Designing a minibinder for a PPOX class F420-dependent enzyme

The target is a PPOX class F420-dependent enzyme from Actinomycetota, possibly a single domain of it. The site spans strands, helices and loops, mixing hydrophobic patches with polar edges.

Target sequence: MTLNPEVRRAFDSTALAHLATVLPDGSPHSIPLWVGTRGDHIVFLTGPQSRKARNLRRDPRVALSVAPADNPYQPVIVRGRVVEWIEGDAAWEIIDEISTKYIGQPYSREQDRVVLVVEAEHQTVGLT

Starting binder, 63 residues in three helices: SMEEIIEKLEDFLYAQLEAVQRALRQTDDPKKRSAYRSSISRFEQMIEMVKNGSPEEVEEFFF

Predicted complex (target, then binder):
């Protein structure tokens, strides 16, 4: 699904996203994280054994929201699924781009990281 | 190092908090004010996690 320009702008900004995933018992899990875009996909990094990674291996469904710090009354909301897991040098190129966007420097290699690629299935711009 | 990443994450969160606090002061719209107050609360909670959590807890929560 092609990203709506407002959605793309929100996920390319320095606003934090909030990611919802599904726990083993079917209940929701939500955390803040850094995000970016790659073509018409939303991307984020995580540890390969993180709670979110374990949840997404079992159930690839996600919800993501971004509310810019200076405009939090107009959130951008995406529902979709993880369609690709990227490892190795290709992942680190994406990870460093995300890190540089948020904090102006590349990410740390001290711990292993993977990139998850989200295809949007529904996009909402604005209130409620 | 992850220590440097976490320090920069804390700086980023404080900058975001300041931006929302400034936006709150510049509007009288009740819907915007409610949204800004919610955002302030969320940033304060995230800053608390970064300051009080172990590096492992911070990594699991944000990364």
């Amino acid at each position: 699904m092609t990203l709506n320009p407002e959605v793309r702008r929100a996920f390319d900004s320095t606003a934090l996203a909030h990611l919802a995933t599904v726990l083993p018992d079917g209940s929701p899990h939500s955390i803040p994280l850094w995000v970016g875009t790659r073509g018409d996909h939303i991307v984020f990094l995580t540890g390969p054994q993180s709670r979110k990674a374990r949840n997404l291996r079992r159930d690839p469904r996600v919800a993501l929201s971004v509310a810019p710090a200076d405009n939090p009354y107009q959130p951008v909301i995406v529902r979709g699924r993880v369609v690709e897991w990227i490892e190795g040098d290709a992942a680190w190129e994406i990870i460093d781009e995300i890190s540089t966007k948020y904090i102006g420097q590349p990410y740390s290699r001290e711990q292993d990281r993977v990139v998850l690629v989200v295809e949007a299935e529904h996009q909402t711009v604005g209130l409620t | 190092s992850m220590e440097e990443i976490i320090e920069k994450l804390e700086d980023f969160l404080y900058a975001q908090l300041e931006a929302v606090q400034r936006a709150l002061r510049q509007t009288d719209d009740p819907k915007k004010r409610s949204a800004y107050r919610s955002s302030i609360s969320r940033f304060e909670q995230m800053i608390e996690m970064v300051k009080n959590g172990s590096p492992e807890e911070v990594e699991e929560f944000f990364f």

At the outset, binder helix 1 lies against target residues including T14, L16, W34, Y102, I103 and Y107. Helix 2 reaches target P72, Y73, L16 and P32. Helix 3 and the tail cover target I31, P32 and W34 and make polar contacts with target T46, R51, K52 and R113.

Every structure and verdict here comes from a computed prediction of the interface, and none from measurement. Each mutant is compared with the parent sequence, the best design so far, and its edits carry forward only if it does better.

Problem: Mutant 1 combines Q16->H, Y36->F and F61->Q. How does it compare with the starting binder?

Solution: Predicted binding is greatly reduced. In the parent sequence, Q16 grazes target T14 and A69, Y36 rests on target P72, and F61 covers target I31 and P32. The mutant cannot be placed reliably. A polar glutamine may suit the I31 and P32 patch poorly, but no edit is isolated.

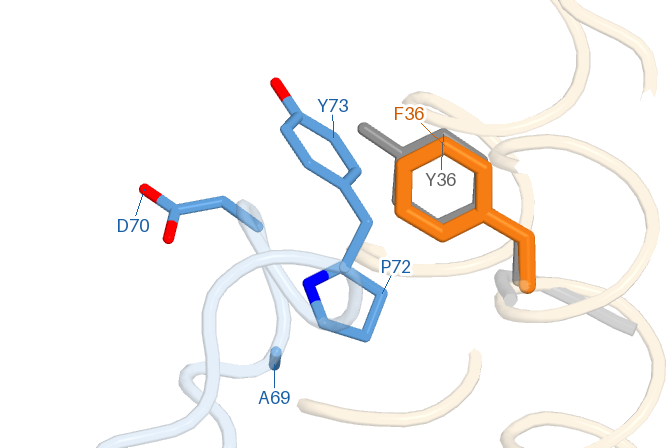
Binder Y36->F near target A69, D70, P72 and Y73, with the old side chain gray, the new one orange and target residues blue. These views use one predicted model apiece and draw its polar contacts as dashes; the description keeps to bonds found in a majority of the models.

Problem: What follows from F12->I and E60->Q in mutant 2?

Solution: The pair sharply reduces predicted binding, leaving no dependable pose. Binder F12 had touched target T14, L16 and Y102, while binder E60 lay against target S50 and hydrogen-bonded to R51 and K52. Losing the ring, the negative charge beside those basic residues, or both could be responsible.

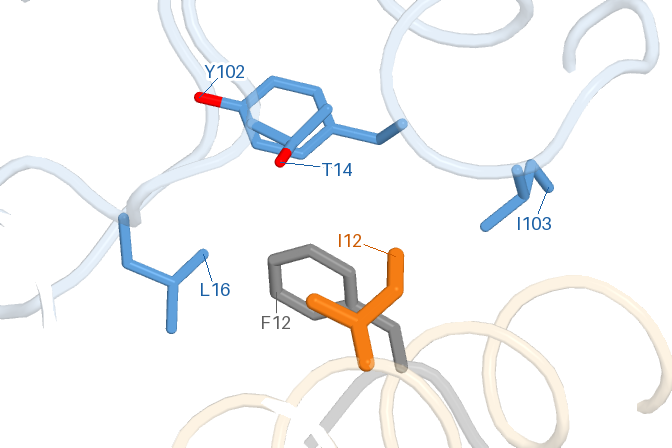
Binder F12->I near target T14, L16, Y102 and I103.

Problem: Mutant 3 carries L13->I, Y36->F and F61->Q. How does it fare?

Solution: Predicted binding is reduced, and the pose is uncertain. Binder L13 had only brushed target L16. The other edits recur from mutant 1, which casts suspicion on them without telling them apart.

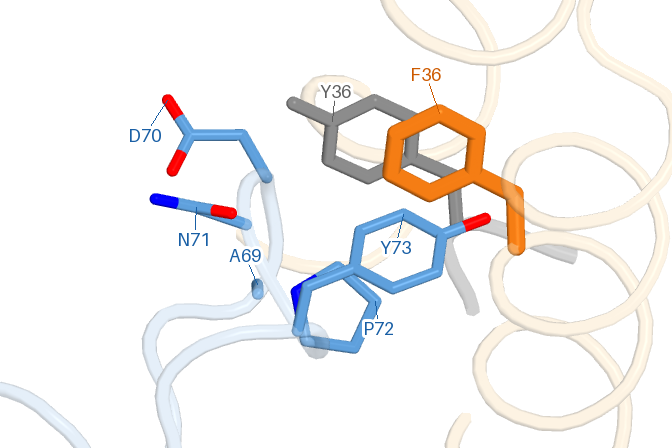
Binder Y36->F beside the target loop from A69 to Y73.

Problem: What does V20->A do alone in mutant 4?

Solution: Predicted binding is essentially unchanged, so the edit is not kept. Valine touches target A69, whereas the shorter alanine makes no lasting contact. That small hydrophobic contact appears dispensable.

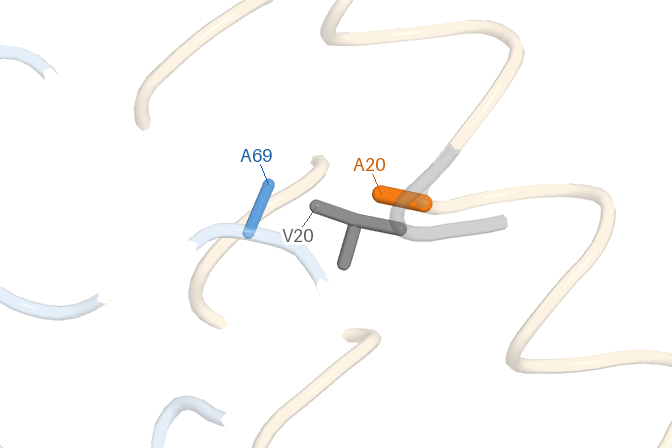
Binder V20->A near target A69.

Problem: How does mutant 5 fare with L13->F and F43->Y?

Solution: It shows reduced predicted binding. Both original side chains skim target L16, and both replacements are larger. Crowding is plausible, though without a trustworthy pose the contacts cannot confirm it.

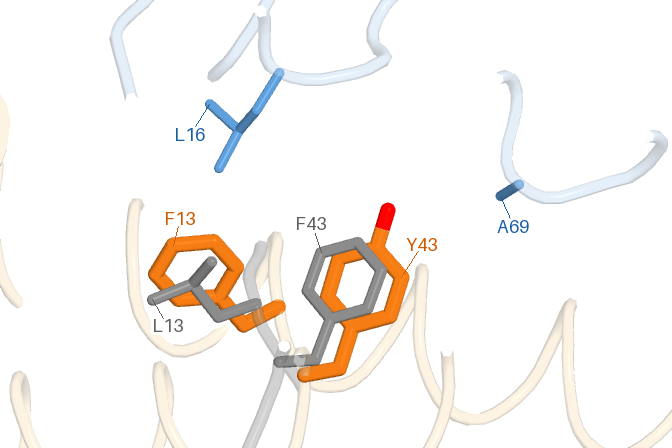
Binder L13->F and F43->Y near target L16 and A69.

Problem: Mutant 6 brings together I5->V, A19->T, V20->A and Y36->F. What is the result?

Solution: Predicted binding is improved, and this becomes the parent sequence. Binder V5 still meets target I103 and Y107, while A20 only grazes target A69. T19 newly reaches target A69 and D70, and F36 spreads from target P72 to D70 and Y73 as well. Better coverage of this loop may explain the gain. Y36->F is evidently acceptable in this company, shifting the earlier suspicion toward F61->Q.

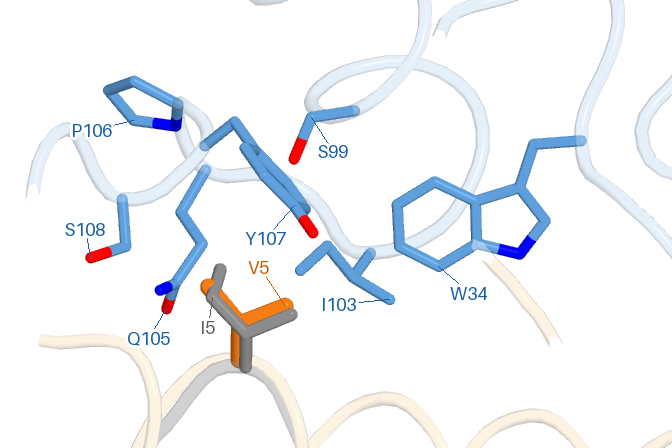
Binder I5->V near target W34, I103, Q105 and Y107.

Problem: What happens with F12->L, S39->A and R42->D in mutant 7?

Solution: Together they improve predicted binding and are carried forward. Binder L12 keeps target Y102 but gives up T14 and L16. Meanwhile, binder L13 and F62 settle against target L16, and binder Q16 hydrogen-bonds to the target T14 backbone, although some other contacts lapse. A39 touches target P72 as serine did, and neither residue at 42 has a steady partner here. The smaller leucine may let its neighbours seat better, but the credit cannot be divided.

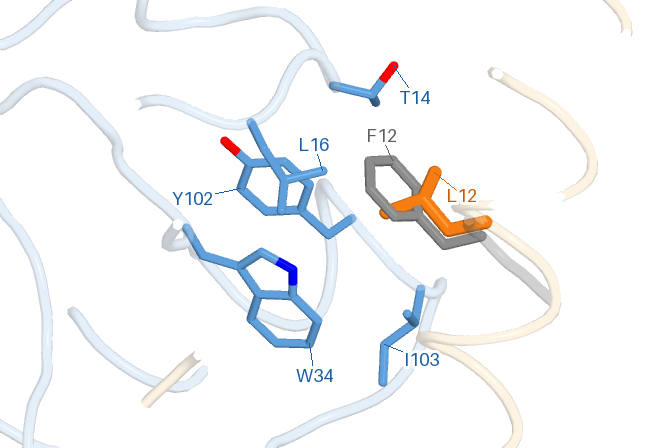
Binder F12->L near target T14, L16, W34 and Y102.

Problem: Mutant 8 makes only Q16->H. What is its effect?

Solution: Predicted binding is improved, and H16 joins the parent sequence. Histidine preserves the hydrogen bond to the target T14 backbone and adds packing against T14 and A69, probably because its ring offers both a donor and a flat surface. Farther away, binder E59 gains contacts with target Y107, Q111 and R113.

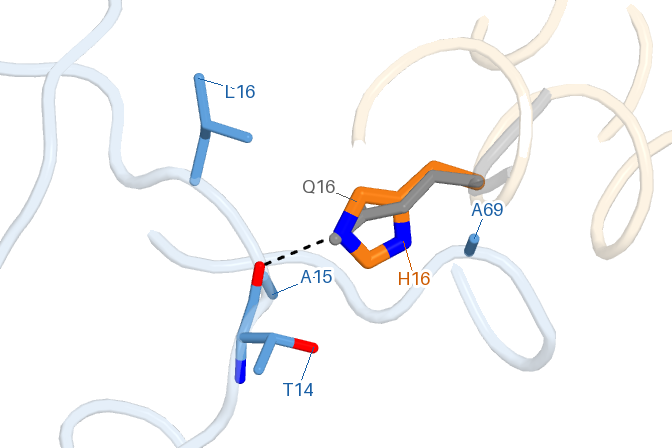
Binder Q16->H near target T14, A15, L16 and A69.

Problem: Where do F43->Y and F61->V leave mutant 9?

Solution: With improved predicted binding, it becomes the parent sequence. Binder Y43 touches target A69 as phenylalanine did. V61 retains target I31 and P32, and its backbone now hydrogen-bonds to target K52. Binder F62 gains a backbone-to-backbone bond with target W34, while F63 loses its bond to target T46. A smaller, still hydrophobic residue at 61 may help the main chain settle, though Y43 could also contribute.

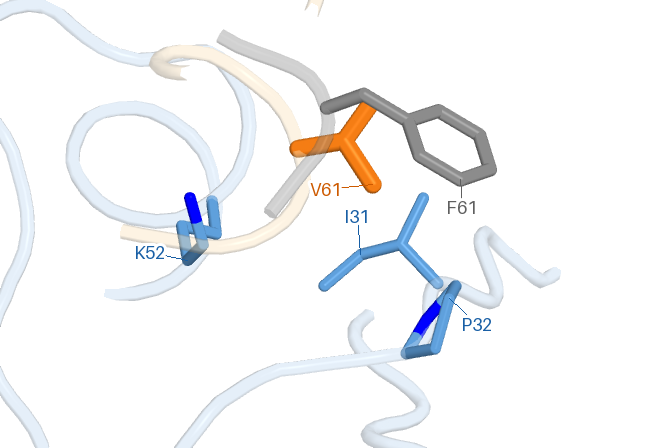
Binder F61->V near target I31, P32 and K52.

Problem: Mutant 10 introduces D11->A and A23->G. What do they do?

Solution: Predicted binding is improved, and both edits stay. Neither position holds a steady target contact before or after. Binder M46 regains target L16, but the contacts do not directly explain the result.

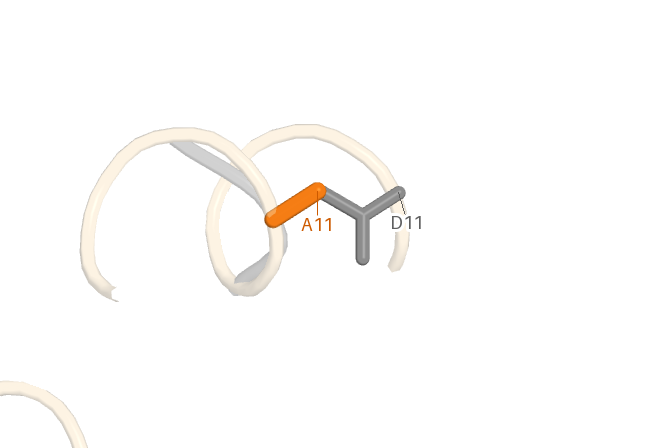
Binder D11->A, with no target residue close enough to draw.

Problem: How do A20->Y and F62->Y affect mutant 11?

Solution: They reduce predicted binding. Binder Y62 keeps the contacts of phenylalanine, and Y20 reaches target A69 and P72. Despite new hydrogen bonds elsewhere, binder H16 loses target A69, and T19 loses target A69 and D70. The bulky Y20 may displace its neighbours from the loop, although the hydroxyl at 62 could also carry a cost.

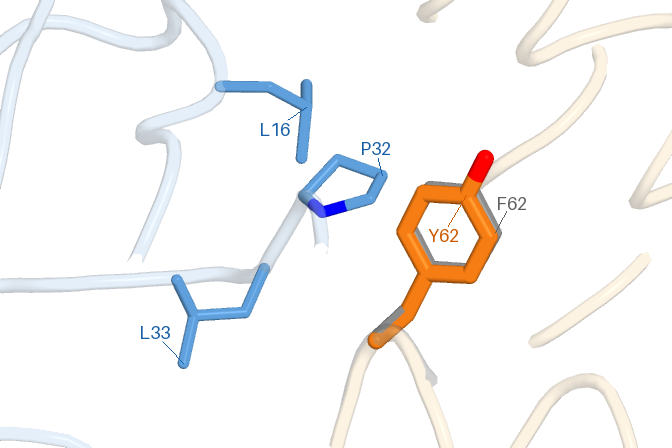
Binder F62->Y near target L16, P32 and L33.

Problem: Mutant 12 pairs L12->F with F36->A. What is the outcome?

Solution: Predicted binding is greatly reduced, and no reliable pose emerges. Binder L12 had touched target Y102, and F36 had covered target D70, P72 and Y73. Alanine is probably too small to replace that ring, and restoring F12 may undo the repacking seen in mutant 7.

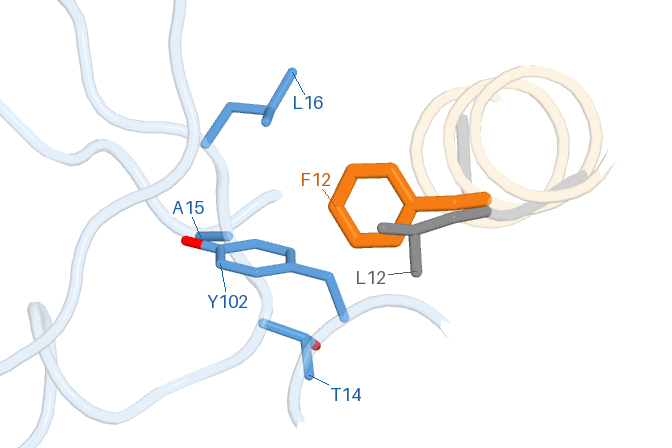
Binder L12->F near target T14, A15, L16 and Y102.

Problem: What about K8->E and F36->L in mutant 13?

Solution: Here predicted binding is reduced. Binder E8 stays against target I103 but loses lysine's packing and hydrogen bond with target Q105. L36 holds only target P72, releasing D70 and Y73. Either loss could matter.

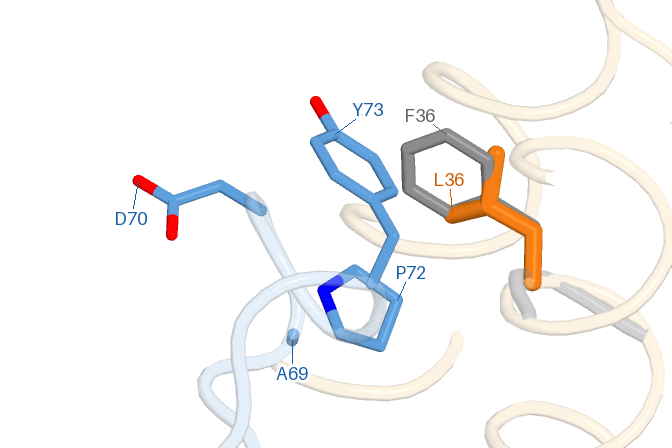
Binder F36->L near target A69, D70, P72 and Y73.

Problem: Mutant 14 has F36->L, Y43->F and E48->D. How does it compare?

Solution: Reduced predicted binding is again the result. Binder position 43 keeps target A69, and 48 has no steady contact either way. L36 once more retreats to target P72 alone, suggesting that a broad aromatic face fits this loop better than a branched aliphatic chain.

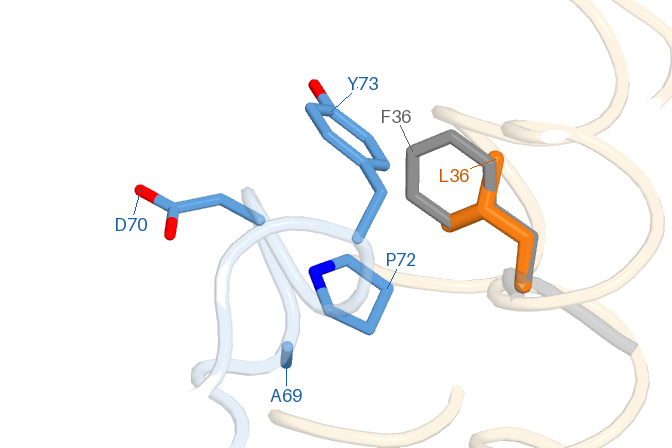
Binder F36->L beside target loop residues A69, D70, P72 and Y73.

Problem: What comes of T19->W and E60->N in mutant 15?

Solution: Predicted binding is strongly reduced. Binder W19 keeps target A69 but loses D70. N60 retains its backbone bond to target K52, yet loses target S50 and the bond to the R51 backbone. Asparagine may lack the reach and charge that suit glutamate to this spot, though tryptophan may share the blame.

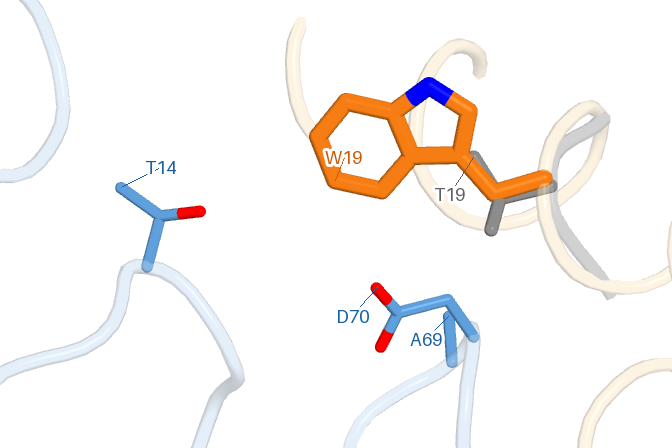
Binder T19->W near target T14, A69 and D70.

Problem: Mutant 16 combines M2->N, H16->M, T19->W and E60->Y. How does it fare?

Solution: The combination greatly reduces predicted binding and leaves the pose unresolved. Binder M2 had rested on target Y107 and S108, H16 and T19 on the target loops bearing T14 and A69, and E60 beside target S50. With so much of the interface altered, no single cause can be assigned.

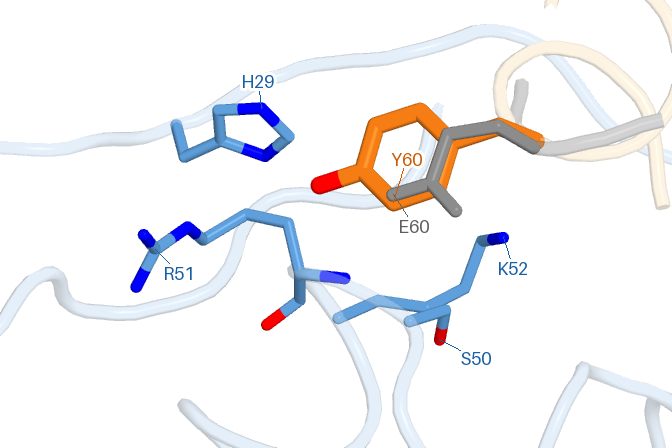
Binder E60->Y, laid onto the pose of the parent sequence, near target H29, S50, R51 and K52.

Problem: What does L13->W do alone in mutant 17?

Solution: Predicted binding is sharply reduced. Tryptophan touches target L16 as leucine did, but contacts shift elsewhere. Some form near target T14 and L16, while binder K8 and D42 lose hydrogen bonds to target Q105 and H18, respectively, and binder Y43 leaves target A69. The large ring probably pushes the helices out of position.

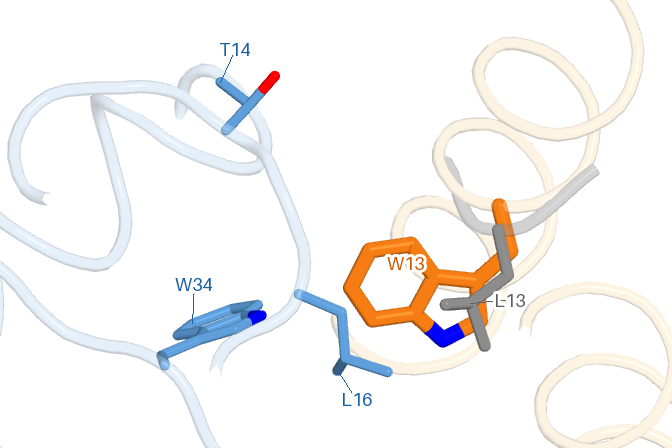
Binder L13->W near target T14, L16 and W34.

Problem: Mutant 18 carries V5->I, H16->Q, E60->D and V61->F. What happens?

Solution: These edits reduce predicted binding. Binder I5 adds target Q105, but Q16 loses packing against target T14, and F61 lacks the backbone bond to target K52. D60 keeps the charge yet loses target S50 and R51, hinting that length matters there, although the other edits cloud the inference.

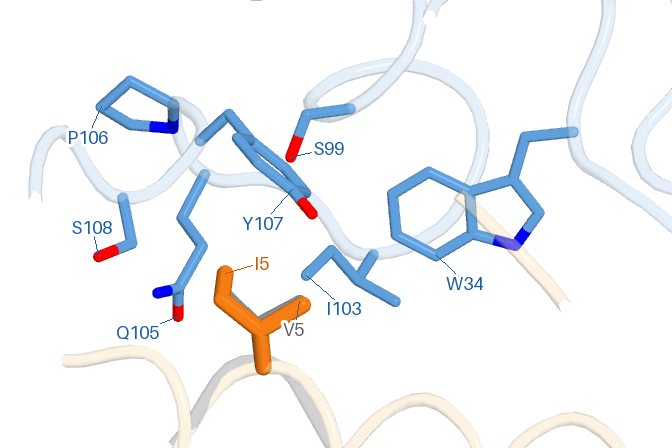
Binder V5->I near target W34, I103, Q105 and Y107.

Problem: How does mutant 19 do with H16->Y and A20->S?

Solution: Predicted binding is reduced. Binder Y16 keeps the bond to the target T14 backbone but shifts packing from target T14 to L16, and S20 bonds to the target A69 backbone. However, binder L13 and F62 lose target L16, and V61 loses its bond to target K52. The new contacts apparently fail to repay those losses.

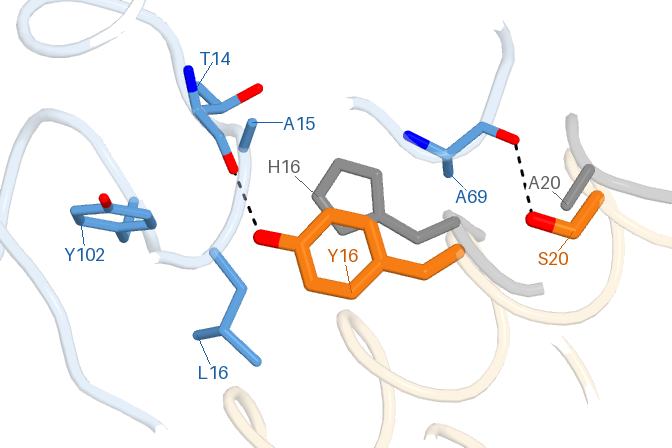
Binder H16->Y and A20->S near target T14, L16, A69 and Y102.

The best design overall is mutant 10, which accumulates the edits of mutants 6 through 10. Its interface is confidently modelled, and predicted binding is greatly improved over the start.

Final sequence: SMEEVIEKLEALLYAHLETAQRGLRQTDDPKKRSAFRSAISDYEQMIEMVKNGSPEEVEEVFF

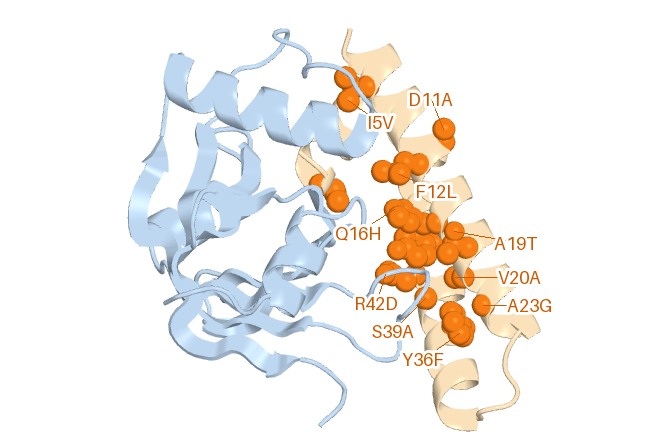
The whole final complex, with the target pale blue, the binder pale orange and side chains that differ from the start as orange spheres.

On binder helix 1, the predictions favor modest hydrophobic side chains: V5, L9, L12 and L13 against target I103, Y107, W34, Y102 and L16. They favor H16 beside target T14, the only gain traced to a single edit, along with K8 near target Q105 and T19 at target A69 and D70. On helix 2, they favor aromatic F36 across target D70, P72 and Y73. At the binder's far end, they favor a long acidic E60 beside target S50 to K52, a compact hydrophobic V61 on target I31 and P32, and retained F62 and F63 around target P32 and W34.

The clearest thing to avoid is tryptophan at binder position 13. On evidence from combined edits, the predictions also disfavor large rings at 19 and 20, tyrosine at 16, loss of the ring at 36, replacement of E60, and glutamine at 61.